Interviewer: The target is a WYL domain-containing protein from Actinomycetes, possibly just one domain of it: MARQRTQRTGAVFLDPRGEDRSLRVTWHQESLLVVLSLWRDNVCAGTFRLAADEVPDLIEMLRKGLDESYDAARERVARADEAG

The starting design is a 94-residue minibinder: MKLTTEQIKEKLNKLAEEFEKLGIEAKMILKEKRALFLVQDVFDLETGEYLTDDHGPMYQVKLDKNGEAPEEVIEEIKEQALEYADRVIEKYRQ

Computed backbone of the complex, before any changes:
């Protein structure tokens, strides 16, 4: 009969400026896209369609930024300990 | 009458399950001070194929200081989501 569907993968991130603003991210795997949309309350303010083949570059950029933030934090602690 | 956060989660998850049987893909996501109900797409029950290449509406249930919200919000979301689904079906299957 009916076979089990797999729902699209997605998440919502709240904007730090306020609870009314959010970023909705949804994979449309069948279209090879990730759709990002910006929301104010229940109103969509805009969308961006990211090609699936660009996703690895986005992930790498985000990873690099996190690594740099971690490295900077460790360096500050190391310098504080040496000065102390 | 007001519903607690747990009751809202339960009712919205159940609504998403009922919607799946109707060819409406939806889900609930709980965040601090709000529950989100997302209609992602309408799909063909026979093939499983989505009717759109876009997004559906998002509904927010704002939780008060006690983590509660009016029970009416669940039926309101259901009615609006069903109206959206009807519009999609009319647009893409005709």
């Amino acid at each position: 009969m009916a076979r089990q569907r797999t729902q699209r993968t997605g998440a919502v991130f709240l904007d730090p400026r306020g609870e009314d603003r959010s970023l909705r991210v949804t994979w449309h795997q069948e279209s090879l896209l990730v759709v990002l949309s910006l929301w104010r309350d229940n109103v969509c303010a805009g969308t961006f369609r990211l090609a699936a083949d660009e996703v690895p570059d986005l992930i790498e950029m985000l990873r690099k930024g996190l690594d740099e933030s971690y490295d900077a934090a460790r360096e500050r602690v190391a310098r504080a300990d040496e000065a102390g | 009458m007001k519903l607690t956060t747990e009751q809202i989660k339960e009712k919205l998850n159940k609504l998403a399950e009922e919607f799946e049987k109707l060819g409406i893909e939806a889900k609930m996501i709980l965040k601090e001070k709000r529950a989100l109900f997302l209609v992602q797409d309408v799909f063909d029950l026979e093939t499983g194929e989505y009717l759109t290449d876009d997004h559906g509406p998002m509904y927010q249930v704002k939780l008060d200081k006690n983590g509660e919200a009016p029970e009416e919000v669940i039926e309101e979301i259901k009615e609006q989501a069903l109206e959206y689904a009807d519009r999609v079906i009319e647009k893409y299957r005709q």

Where do they meet?

Designer: The binder's strands and loops lie against a target sheet bearing Val12, Arg24 and Trp39, with the target's Arg5, Arg8, Asp20 and Asp41 on nearby loops. The structures here are models, so every effect on binding is a prediction, not a measurement.

Interviewer: What does the first trial, Q60N, do?

Designer: It is predicted to be tolerated, with no real change. Gln60, on the binder's fourth strand, touches the target's Asp41 and Asn42. The shorter asparagine hydrogen-bonds only to Asp41, apparently at little cost. The starting design stays.

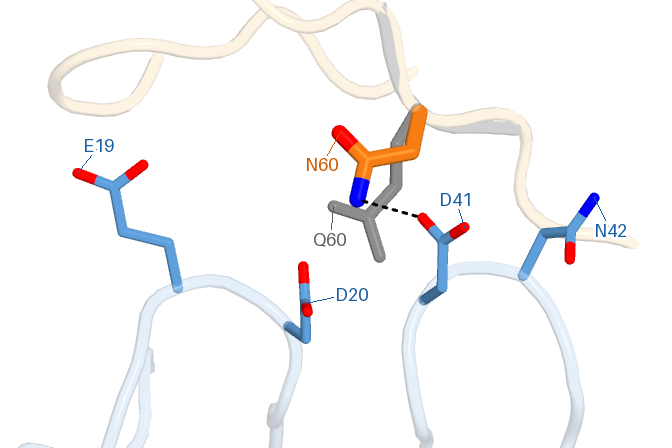
Q60N near the target's Glu19, Asp20, Asp41 and Asn42, with the old side chain gray, the new one orange and target residues blue. The close-ups each come from a single predicted structure, whose polar contacts are dashed; some don't hold up in repeat predictions, and the text doesn't count them.

Interviewer: And L38D, on the third strand?

Designer: The calculation disfavors it. Leu38 rests against the target's Val12 and Arg24, whereas aspartate yields no reliable bound arrangement. A charge probably suits this greasy spot poorly.

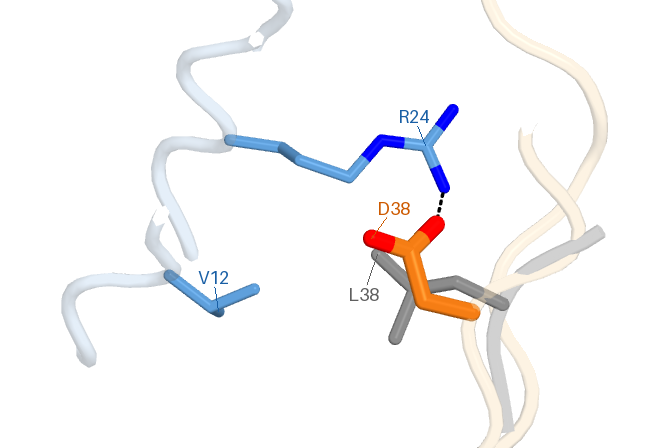
L38D with the target's Val12 and Arg24.

Interviewer: What about T52S, in a binder loop?

Designer: That is predicted to be advantageous. Thr52 only grazes the target's Arg8, while Ser52 hydrogen-bonds to it through the backbone. The binder's Gln40 also gains hydrogen bonds to the target's Arg8 and Arg24. Dropping a methyl group may let the loop settle closer. This becomes the best design so far.

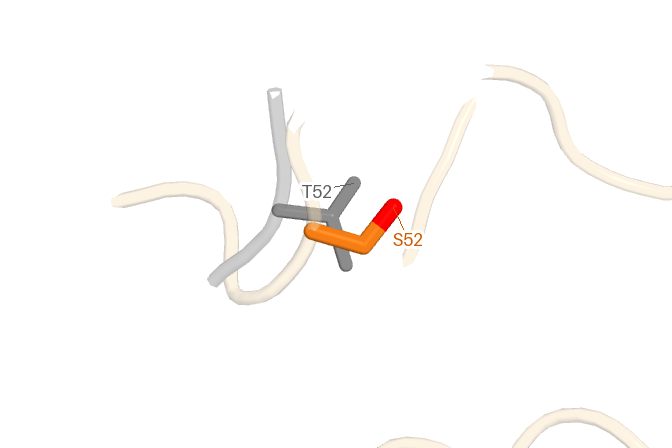
The binder's T52S swap.

Interviewer: How does L38D fare with Ser52 present?

Designer: It is computed to be strongly unfavorable. Aspartate forms a salt bridge with the target's Arg24, but leucine's packing disappears, along with the hydrogen bonds from the binder's Gln40. The charge pair seems a poor substitute for nonpolar contact.

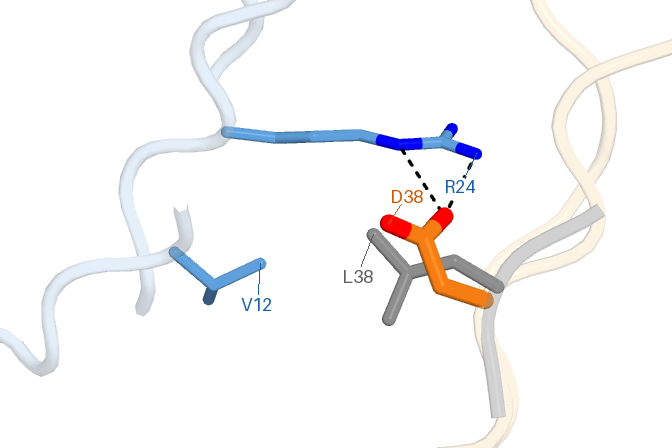
L38D beside the target's Val12 and Arg24.

Interviewer: And the opposite charge, L38R?

Designer: The prediction is severely damaging, and no dependable complex emerges. With either charge disfavored, the likely need is a hydrophobic side chain against the target's Val12 and the stem of Arg24.

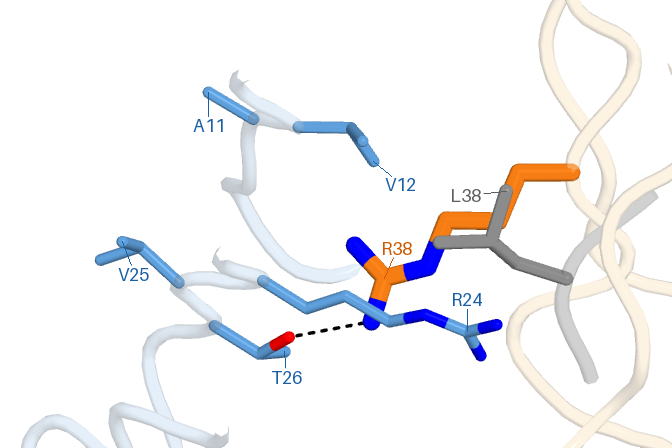
L38R among the target's Ala11, Val12, Arg24, Val25 and Thr26.

Interviewer: What happens with A69L, on the fifth strand?

Designer: It is computed to be unfavorable. Neither residue holds a lasting contact with the target, yet the binder's Gln40 and Ser52 lose hydrogen bonds to the target's Arg8. The extra bulk may act through the binder's own fold.

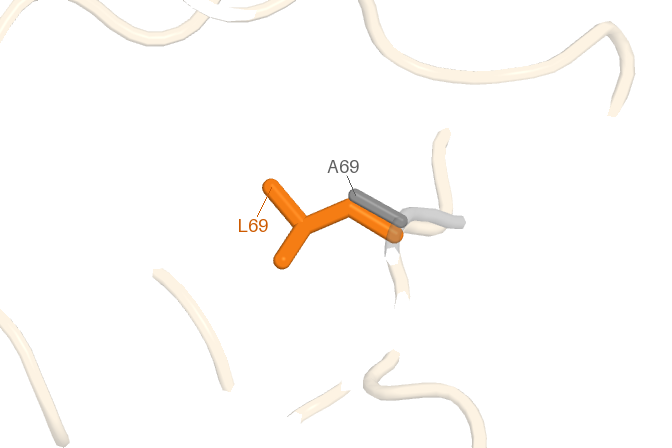
The binder's A69L swap.

Interviewer: And I29V, on the second strand?

Designer: This swap is predicted to be damaging. Ile29 leans on the target's Val12, and valine, a carbon smaller, makes no stable contact. Hydrogen bonds to the target's Arg8 are lost too. The extra reach seems to matter.

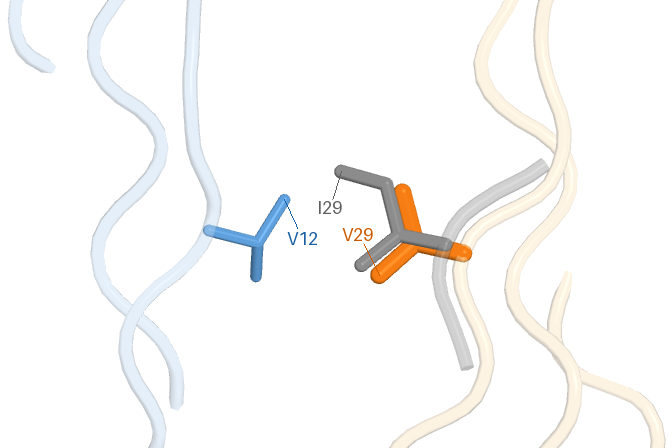
I29V with the target's Val12.

Interviewer: What about two loop swaps, H55P/K65E?

Designer: The pair is disfavored by the calculation. His55 lies against the target's Trp39 and Cys44; proline keeps Trp39 but trades Cys44 for Thr47. Position 65 has no persistent target contact either way. The binder's Lys27 and Gln40 lose hydrogen bonds, but neither swap can be singled out.

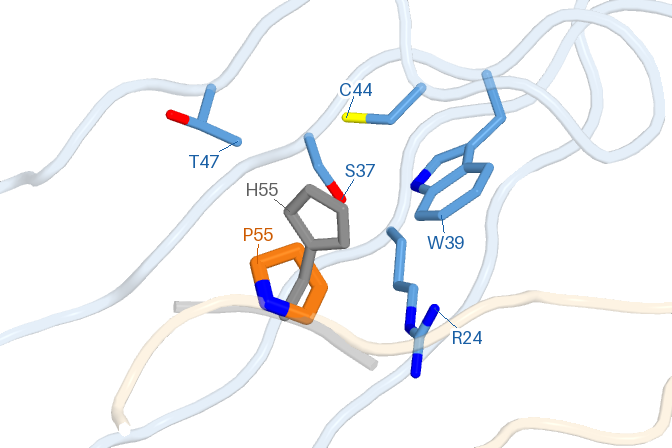
H55P near the target's Arg24, Ser37, Trp39, Cys44 and Thr47.

Interviewer: Does E25D, on the second strand, change anything?

Designer: Very little: it is predicted to be tolerated. Like glutamate, aspartate pairs with the target's Arg5, touches Gln7 and hydrogen-bonds to the Arg8 backbone. Charge may matter more than length here. The best design so far still has T52S alone.

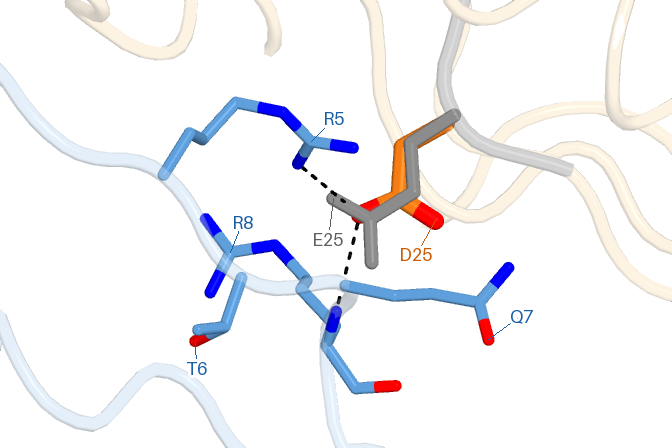
E25D with the target's Arg5, Thr6, Gln7 and Arg8.

Interviewer: And L38D/V39I, neighbors on the third strand?

Designer: Together they are computed to be highly unfavorable. No trustworthy arrangement remains to replace Leu38's packing or Val39's backbone bond to the target's Arg24. L38D alone was enough for a large drop, so this says little about isoleucine.

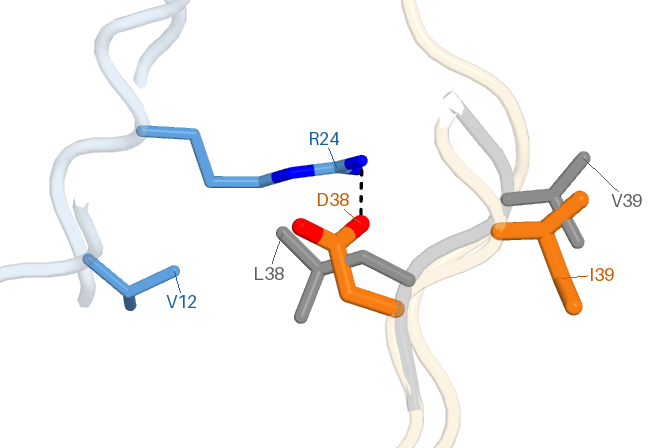
L38D/V39I with the target's Val12 and Arg24.

Interviewer: What of V39I/Q60M?

Designer: The calculation disfavors this pair. Ile39 keeps the backbone bond to the target's Arg24. Met60 gives up glutamine's contacts with the target's Asp41 and Asn42 and rests against Asp20. Those losses might contribute, but the swaps' effects cannot be separated.

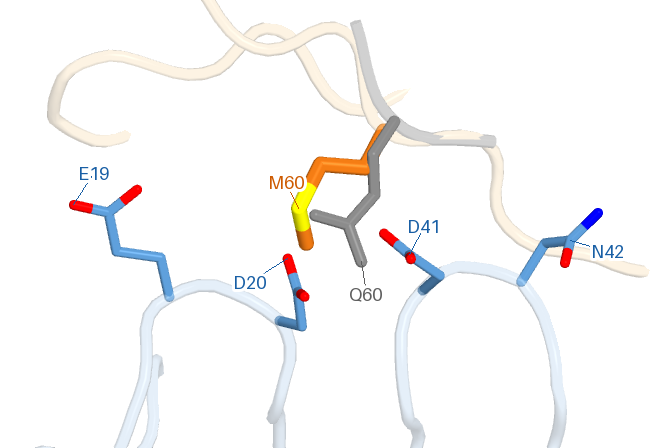
Q60M near the target's Glu19, Asp20, Asp41 and Asn42.

Interviewer: Next is D41G, on the binder's third strand.

Designer: It is favored by the calculation. The binder's Asp41 forms a salt bridge with the target's Arg8, which glycine scarcely reaches, while the binder's Arg34 gains packing against the target's Asp20. The contacts don't really explain the improvement. T52S/D41G is now the best design so far.

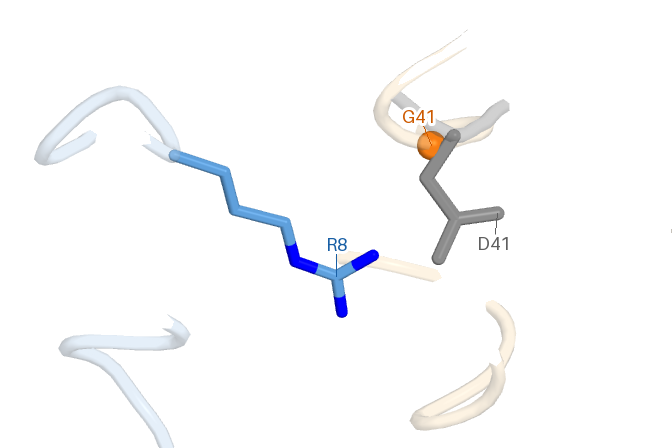
The binder's D41G with the target's Arg8.

Interviewer: And Q60D?

Designer: It is predicted to be tolerated, leaving things about level. Glutamine's contacts give way to a negative charge near the target's Asp20 and Asp41, and the binder's Arg34 loses its salt bridge to Asp20. New bonds from the binder's Asp53 to the target's Arg8 and Ser31 may compensate. Gln60 stays.

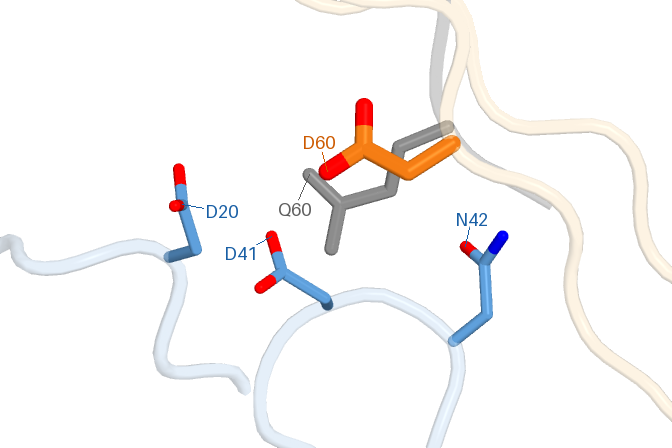
Q60D with the target's Asp20, Asp41 and Asn42.

Interviewer: How about R34L/M58I, on the third and fourth strands?

Designer: That combination is predicted to be damaging. Leu34 touches the target's Leu14 but cannot make arginine's salt bridge to Asp20. Ile58 keeps methionine's contact with the target's Trp39 and adds Arg24. The lost charge pair is a possible cause, though neither swap is tested alone.

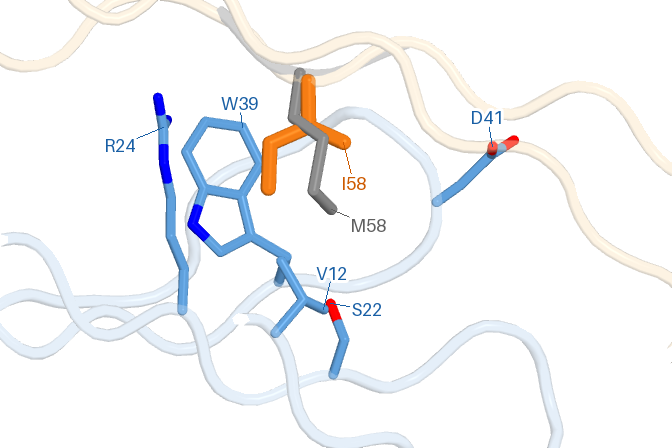
M58I among the target's Val12, Ser22, Arg24, Trp39 and Asp41.

Interviewer: What follows from Y50F/P57H?

Designer: A strongly unfavorable result is computed. In its loop, Tyr50 hydrogen-bonds to the target's Arg5 and Arg8 backbone and lies against both arginines and Glu30. Phenylalanine, lacking the hydroxyl, merely brushes Glu30. On the fourth strand, His57 adds a backbone bond to the target's Arg24, which proline hardly touched. The hydroxyl may be an anchor, but histidine could share the blame.

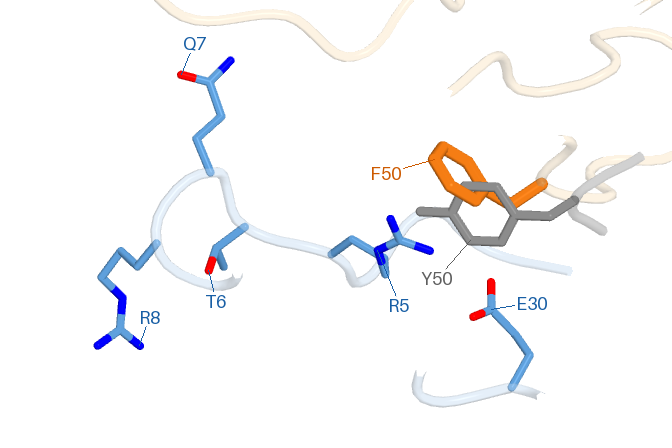
Y50F with the target's Arg5, Thr6, Gln7, Arg8 and Glu30.

Interviewer: And S52K?

Designer: It is disfavored by the calculation. Lysine loses serine's backbone bond to the target's Arg8, and the binder's Asp53 loses one to the target's Arg49. Since serine also beat threonine, a small residue may fit this loop best.

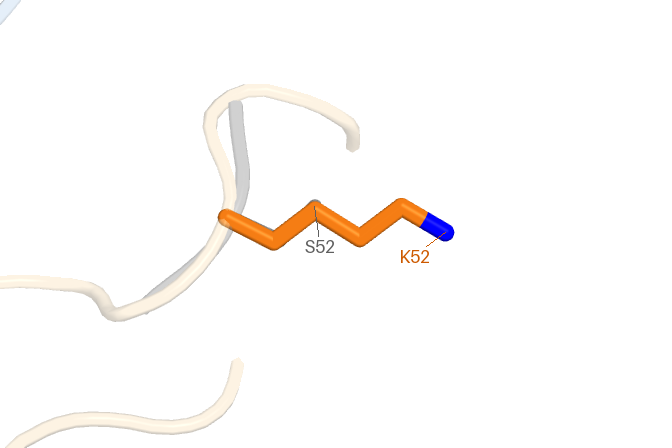
The binder's S52K swap.

Interviewer: What does V39D do?

Designer: It is predicted to be damaging. The backbone bond to the target's Arg24 survives, but contacts elsewhere go, including the salt bridge from the binder's Asp53 to the target's Arg49. Aspartate suits strands less well than valine, so the effect may be structural.

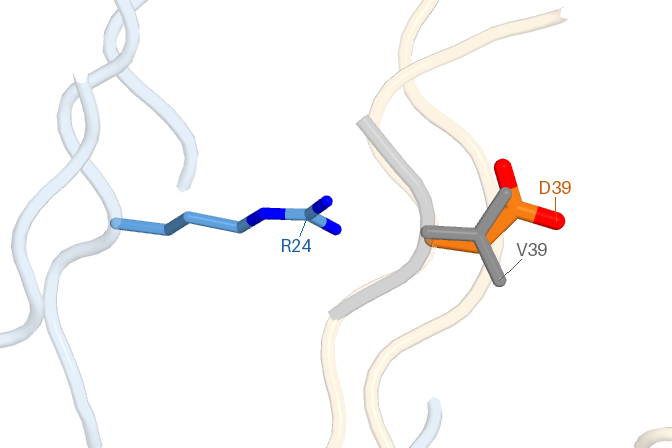
V39D with the target's Arg24.

Interviewer: And E20I/E25D?

Designer: They are computed to be unfavorable together. Glu20, on the binder's first helix, has a salt bridge to the target's Arg5 that isoleucine cannot make. Asp25 keeps its own bridge but loses the target's Gln7 and Arg8. E25D was tolerated earlier, which casts suspicion on E20I, although the background has since changed.

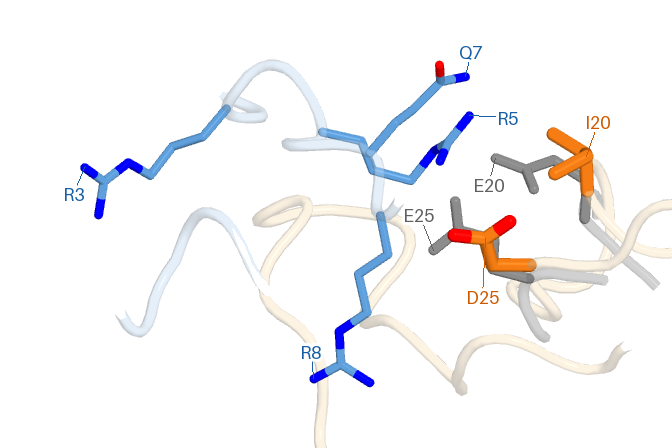
E20I/E25D near the target's Arg3, Arg5, Gln7 and Arg8.

Interviewer: What about K27Q/Q60M?

Designer: This pair is predicted to be advantageous. On the second strand, Gln27 keeps lysine's hydrogen bond to the target's Gly10 backbone and also nestles against that residue. Met60 retains the backbone bond to the target's Asn42 but leaves Asp41. Removing a positive charge near the target's arginines might help, though neither swap earns the credit alone, and Q60M was disfavored alongside V39I. Both are kept.

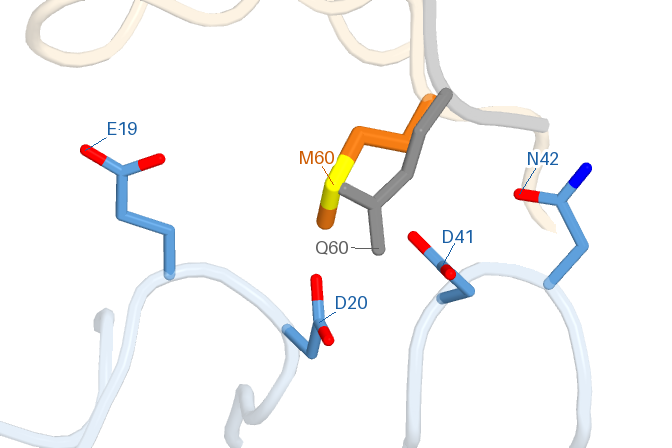
Q60M beside the target's Glu19, Asp20, Asp41 and Asn42.

Interviewer: Which design comes out best overall?

Designer: The one carrying K27Q/D41G/T52S/Q60M. It is computed to be far more favorable than the start, with a confidently modeled interface. Its sequence is: MKLTTEQIKEKLNKLAEEFEKLGIEAQMILKEKRALFLVQGVFDLETGEYLSDDHGPMYMVKLDKNGEAPEEVIEEIKEQALEYADRVIEKYRQ

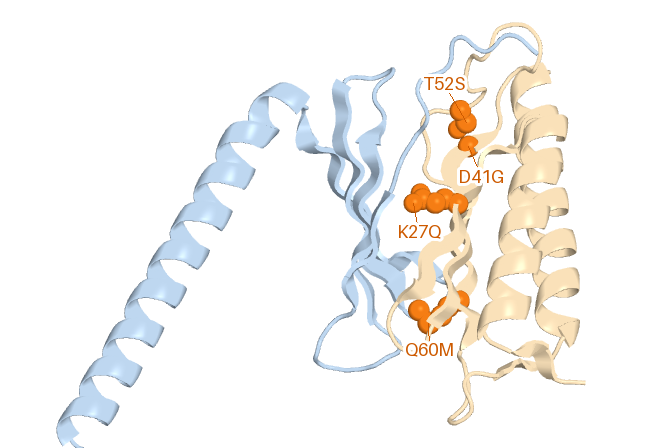
The final complex, with the target pale blue, the binder pale orange and side chains that differ from the start as orange spheres.

Interviewer: So what does this target want from a binder?

Designer: The predictions favor hydrophobic cover over the target's Ala11, Val12 and the stem of Arg24, supplied by the binder's Ile29, Leu36 and especially Leu38. The binder's His55 and Met58 cover the target's Trp39, while Val39 and Gly56 hold the target's Arg24 through backbone bonds.

Around the target's Arg5 and Arg8, they favor polar partners: an acid at binder position 25, a small Ser52, Gln40's hydrogen bonds, and probably Glu20 and Tyr50, whose evidence comes from paired swaps. The binder's Arg34 and Lys62 meet the target's acidic loops, Gln27 fits against its Gly10, and binder position 60 accepts several side chains.

They argue against a charge at binder position 38, aspartate at 39, shortening Ile29, and extra bulk at 52 or 69. Nor does a salt bridge guarantee a predicted gain: Asp38 makes one and is disfavored, while Gly41 gives one up and is favored.